# Side-chain replacements in a minibinder against a Haloferax output domain

The site on the halobacterial output domain-containing protein from Haloferax poses a mixed chemical problem. Helix and strand lie side by side, and nonpolar side chains sit among acidic and hydroxyl-bearing ones. A binder has to cover this surface without stranding polar groups that would otherwise bond to water.

Target sequence: MMAQTNDWKDSRVTYDESTGSYRVDRDSSELLSTNVVLSIAAIEGVRPTQLPPLAQTIDPDALETVFGCSEDAILSFSYAGYRVTLDALGSIEVVPIGDSRPLQ

Starting minibinder, 91 residues: SKEDRKAEIAAFLMRGLVQLEKIYKKEGDKENLKFAREMKKELKEIGKKNPKIKKAVDEVLDKSEKGEEGPLIAAHFSAKAYKKLFKVLEN

Predicted complex (target, then binder):
């Protein structure tokens, strides 16, 4: 038996069937942008380098600066087939777009 | 450069505000619609004092008027948070 599809086993994401979303156990020693990419790579079972560059969707530096300035920011955007919602307290929620709703 | 970074942050903020304005208008949320419009006005005033910020903000507004939607970005910041961010753009 070759190749395990679980090379990116990562306990950082938990699927919540009641909301149809993944909750992310954020690593606060990492950038928000890194946490987003690593979480989606874990959900997809791929290496982070196999995902589209995040910078094509949102400026990672602007993201970090904005959240560095605010304790009550909430940001939502679409990336790699997922709706990502971030808050300044470290919550990251990831929803597959097929089940997503417009920002509420 | 520092000025290029300010322009990128300003464009990011304006994209979020334009999207929030559309959402609040569709939902009939008058209080938050007024707030989003006030933040857009303040960001435009900052642009009047900084040509790179003005260019970046005007490009976002022009694309929005033409229906050239980019990625959906909705940023919910408090008035205090916007005040801090605007100080970054002004300094």

All structures and outcomes here are computed, with a score of the predicted interface standing in for measurement. Each step makes replacements in the binder and is compared with the template, the best design so far.

## 1. Phe77 to Met

Replacing loop residue Phe77 with Met makes predicted binding stronger. The starting design cannot be placed reliably on the target, whereas the variant settles with Met77 against target Ala73. A flexible side chain may fit here more easily than a rigid ring. This variant becomes the template.

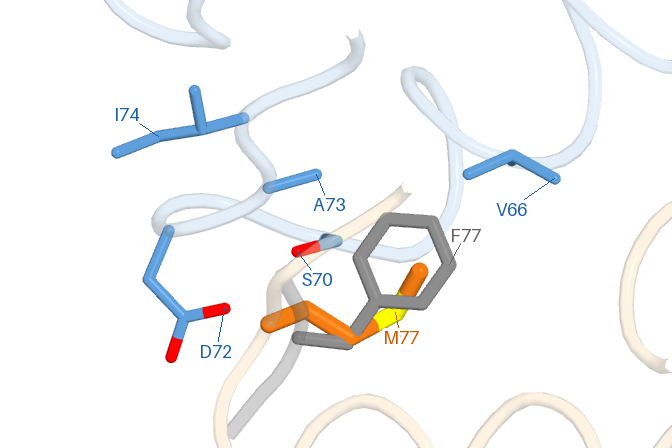
Phe77 to Met, with the old side chain gray, the new one orange, and target residues including Asp72 and Ala73 blue. These views use one predicted model apiece and draw its polar contacts as dashes; the description keeps to bonds found in a majority of the models.

## 2. His76 to Asn

His76 to Asn, in the binder's strand, leaves predicted affinity about the same. Both residues form a backbone-to-backbone hydrogen bond with target Ile74, which probably explains why the side chain matters little. The template keeps His76.

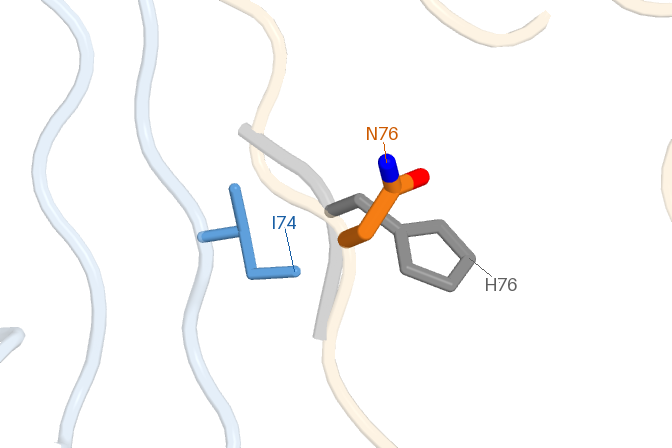
His76 to Asn beside target Ile74.

## 3. Ala74 to Leu and Ser78 to Gln

Together, Ala74 to Leu and Ser78 to Gln are predicted to destabilize the complex greatly. In the template, strand residue Ala74 pairs with the backbone of target Ser76, and loop residue Ser78 hydrogen-bonds to target Asp72. The variant has no dependable binding mode and is dropped. The longer Gln may disrupt the bonding to target Asp72, but neither replacement is tested alone.

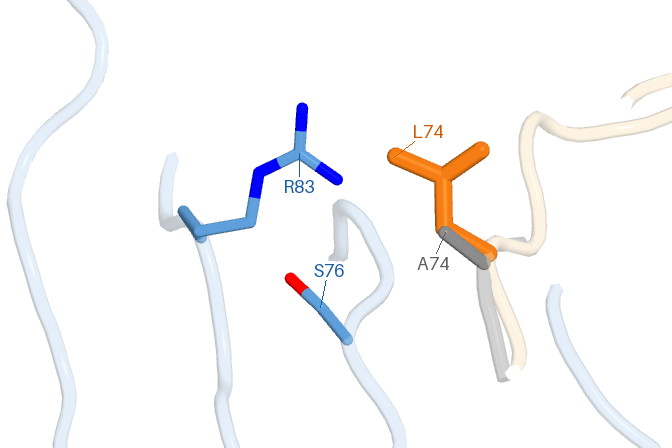
Ala74 to Leu with target Ser76 and Arg83.

## 4. Leu72 to Asp and Ala74 to Tyr

With Leu72 to Asp and Ala74 to Tyr, the modelled interaction is essentially unchanged. In the binder's loop, Asp72 trades leucine's packing against target Arg83 for a salt bridge, and hydrogen-bonds to target Ser78 and Arg83. Tyr74 keeps the backbone bond to target Ser76 and also leans against it, while binder Pro71 leaves target Thr57. Gains and losses may cancel, and the template stands.

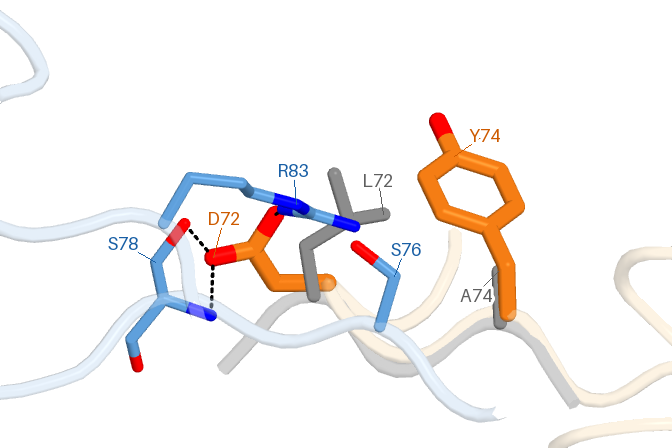
Leu72 to Asp and Ala74 to Tyr near target Ser76, Ser78 and Arg83.

## 5. Met77 to Glu

Met77 to Glu makes predicted binding far weaker. Met77 rests on target Ala73, but the Glu variant has no reliable placement. Burying a carboxylate near that alanine and the acidic target Asp72 is probably costly. Met77 stays.

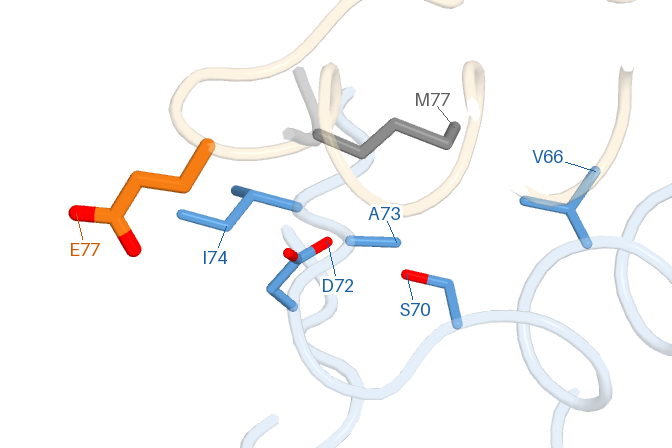
Met77 to Glu, laid onto the template's pose, with target Val66, Asp72 and Ala73.

## 6. Phe12 to Val and Met77 to Leu

The variant carrying Phe12 to Val and Met77 to Leu is far inferior by the score. In the template, Phe12 reaches from the first helix to target Ile58, Ala62, Leu63, Val66 and Leu75, while Met77 meets target Ala73. The variant's position is uncertain, and it is discarded. Valine is plausibly too small for that hydrophobic patch, though Leu77 may contribute.

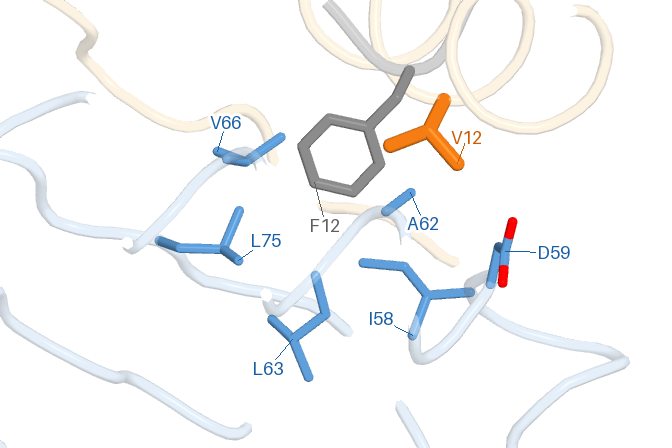
Phe12 to Val among target Ile58, Ala62, Leu63, Val66 and Leu75.

## 7. Glu8 to Phe and Leu85 to Phe

Predicted affinity decreases sharply when Glu8 and Leu85 both become Phe. Glu8, in the first helix, lies near the like-charged target Asp59, and Leu85, in the fourth, contacts target Val66 and Cys69. No trustworthy arrangement emerges with the two rings, either of which could crowd the interface. The template is retained.

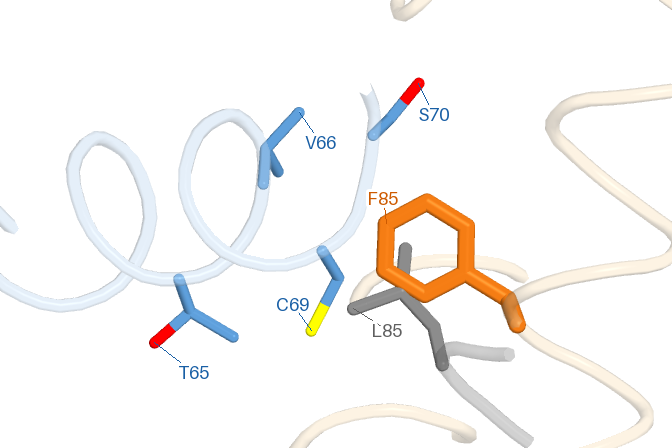
Leu85 to Phe with target Thr65, Val66, Cys69 and Ser70.

## 8. Glu8 to Ile

Glu8 to Ile has no clear effect on predicted binding. Isoleucine lies against target Asp59 and removes the negative charge beside it, so relieving that repulsion seems insufficient by itself. The replacement is not adopted.

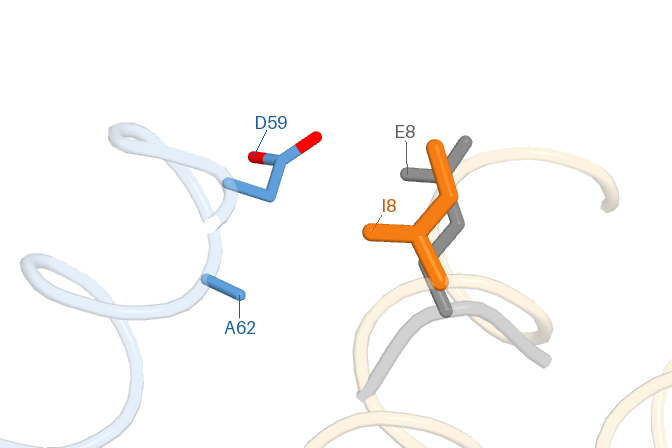
Glu8 to Ile near target Asp59 and Ala62.

## 9. Ile9 to Gln

With Ile9 to Gln, the modelled interaction gets much weaker. Ile9, in the first helix, sits against target Thr65, whereas the variant cannot be positioned with confidence. A polar amide is probably a poor substitute for this nonpolar packing. Ile9 stays.

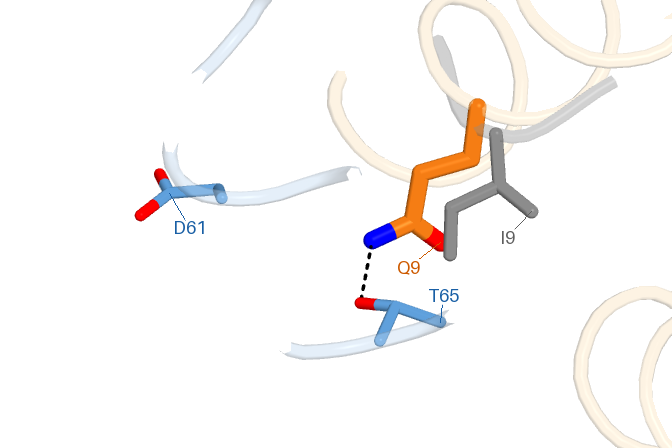
Ile9 to Gln near target Asp61 and Thr65.

## 10. Ala75 to Leu

Ala75 to Leu is predicted to stabilize the complex greatly. From the binder's strand, alanine only grazes target Ile74 and Leu75, while leucine packs against target Val66 and Leu75. The larger side chain likely fills nonpolar space between the target's helix and strand. Binder Arg15 also gains a hydrogen bond to the backbone of target Thr57. This variant becomes the template.

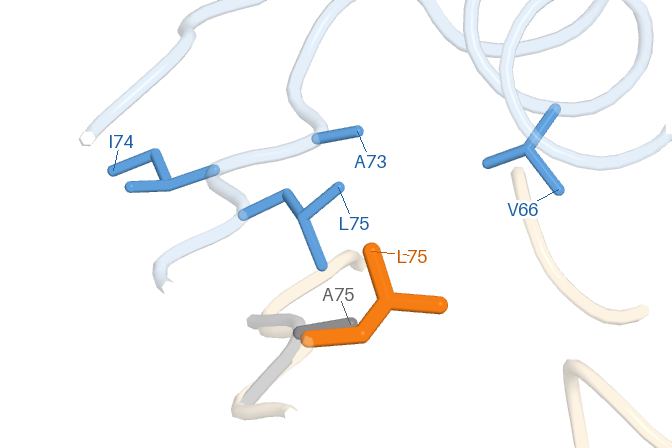
Ala75 to Leu among target Val66, Ala73, Ile74 and Leu75.

## 11. Ala81 to Ile

Predicted binding is far weaker with Ala81 to Ile, in the fourth helix. Both residues touch target Ser70, but binder Leu75 now loses target Val66, and binder Glu8 approaches the like-charged target Asp61. The branched side chain may push the binder out of its close fit. Ala81 is kept.

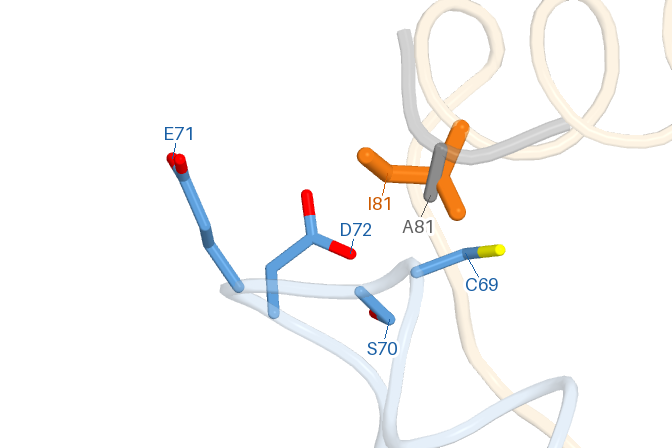
Ala81 to Ile beside target Cys69, Ser70, Glu71 and Asp72.

## 12. Glu8 to Arg and Ala74 to Glu

Predicted affinity increases with Glu8 to Arg and Ala74 to Glu. Where Glu8 faces a like charge, Arg8 lies along target Asp59 and forms salt bridges with it and target Asp61. Glu74 preserves the backbone bond to target Ser76 and adds a salt bridge to target Arg83. Charge pairing is the likely cause, though each replacement's share is unknown.

Binder Lys84 loses a hydrogen bond to the backbone of target Cys69. Binder Leu75 also loses target Val66, suggesting that this loss alone does not explain step 11. Both replacements enter the template.

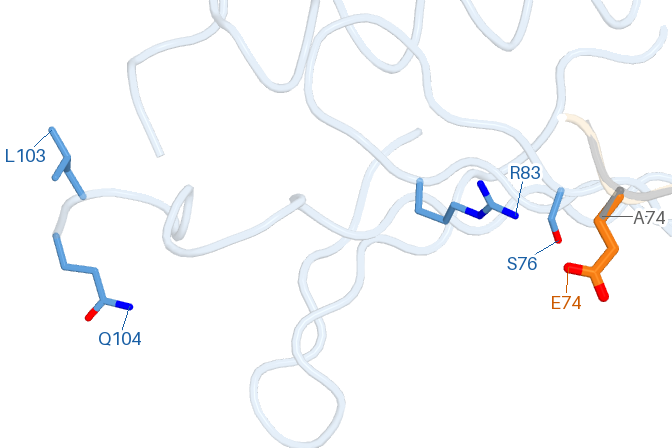
Ala74 to Glu with target residues including Ser76 and Arg83.

## 13. Leu13 to Phe and Met77 to Phe

Combining Leu13 to Phe with Met77 to Phe is inferior by the score. Leu13, in the first helix, hardly reaches target Val66, while Phe13 contacts target Thr65 and Val66. Position 77 shifts from target Asp72 and Ala73 to Val66, Cys69 and Ser70. Despite further new packing, binder Arg5 loses its hydrogen bond to target Thr65, and binder Arg15 and Pro71 leave target Thr57. The rings may displace the binder, and neither is kept.

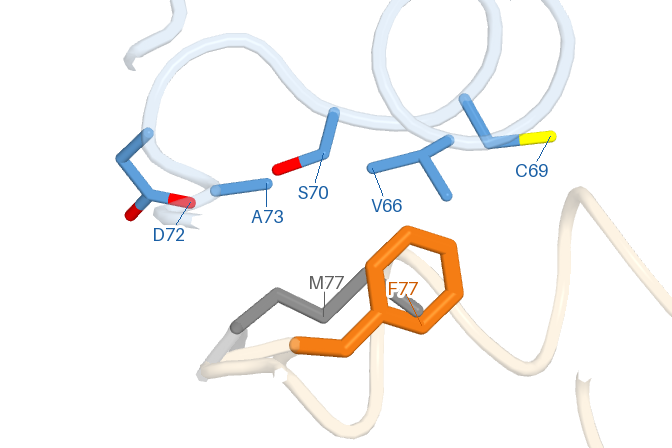
Met77 to Phe among target Val66, Cys69, Ser70, Asp72 and Ala73.

## 14. Leu85 to Glu

Leu85 to Glu weakens the modelled interaction. Leucine covers target Thr65, Val66 and Cys69, but glutamate retains only Val66, and binder Ala81 leaves target Ser70. New contacts from binder Met77 and Lys84 apparently cannot offset placing a charge on this largely nonpolar surface. Leu85 stays.

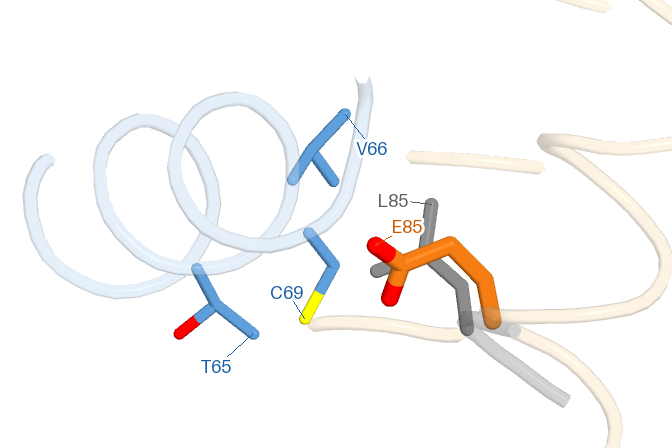
Leu85 to Glu with target Thr65, Val66 and Cys69.

## 15. Leu13 to Tyr

Predicted affinity decreases steeply with Leu13 to Tyr. Where leucine just brushes target Val66, tyrosine presses against it and hydrogen-bonds to its backbone. However, binder Arg5, Arg15 and Pro71 lose the same contacts as in step 13, suggesting that a ring here shifts the first helix. The template is unchanged.

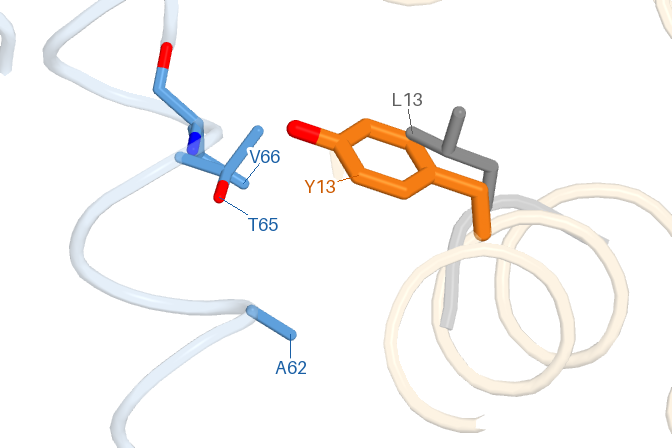
Leu13 to Tyr near target Ala62, Thr65 and Val66.

## 16. Ile9 to Phe and Phe12 to Tyr

Ile9 to Phe with Phe12 to Tyr makes predicted binding much weaker. Phe9 adds target Val66 to isoleucine's contacts with Ala62 and Thr65. Tyr12 gives up target Val66 and Leu75 and meets Asp59, while binder Arg5 and Arg15 lose their hydrogen bonds. Bulk at position 9, a hydroxyl on the hydrophobic patch, or both may be responsible. Neither replacement is adopted.

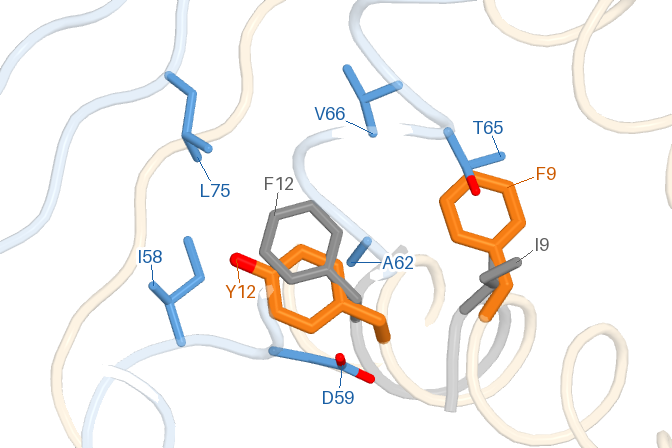
Ile9 to Phe and Phe12 to Tyr with target Ile58, Asp59, Ala62, Thr65, Val66 and Leu75.

## 17. Lys84 to Tyr

Lys84 to Tyr is about level with the template by the score. Either side chain reaches from the fourth helix to target Cys69, so the positive charge seems dispensable. Lys84 remains.

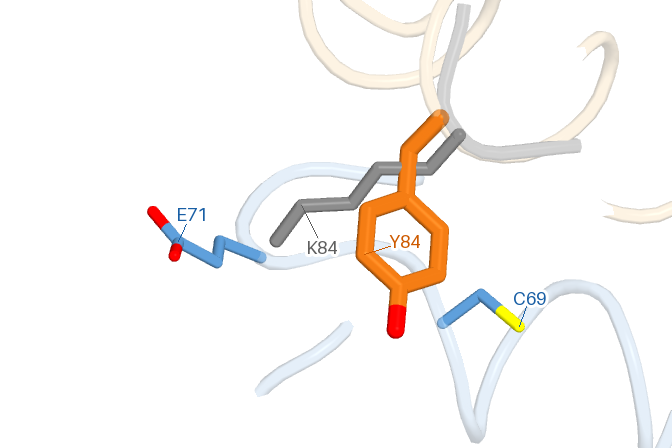
Lys84 to Tyr beside target Cys69 and Glu71.

## The resulting design

The best design is the template from step 12, carrying Glu8 to Arg, Ala74 to Glu, Ala75 to Leu and Phe77 to Met. Its predicted binding is far stronger than that of the start, and its interface is modelled with confidence.

Final sequence: SKEDRKARIAAFLMRGLVQLEKIYKKEGDKENLKFAREMKKELKEIGKKNPKIKKAVDEVLDKSEKGEEGPLIELHMSAKAYKKLFKVLEN

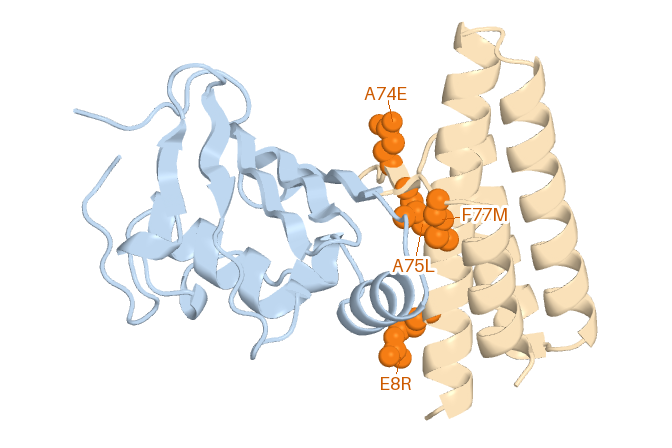
The final complex, with the target pale blue, the binder pale orange, and side chains that differ from the start as orange spheres.

## What the predictions favor

The predictions favor a hydrophobic center, with binder Phe12 and Leu75 on the patch around target Leu75, and binder Ile9 and Leu85 along the target helix. Beside it, binder positions 74 and 76 pair with the target strand through their backbones and accept some side-chain variation. The binder's loop does best with flexible, nonpolar Met77, next to Ser78, which bonds to target Asp72. Complementary charges are favored when introduced together: Arg8 facing target Asp59 and Asp61, and Glu74 facing target Arg83.

On the binder, the predictions disfavor Gln at 9, Glu at 77 or 85, an aromatic ring at 13, and added bulk at 81. Replacing Phe12 or Ser78 also looks risky, although that evidence comes only from paired replacements. Extra contacts appear to help only when they preserve the overall fit.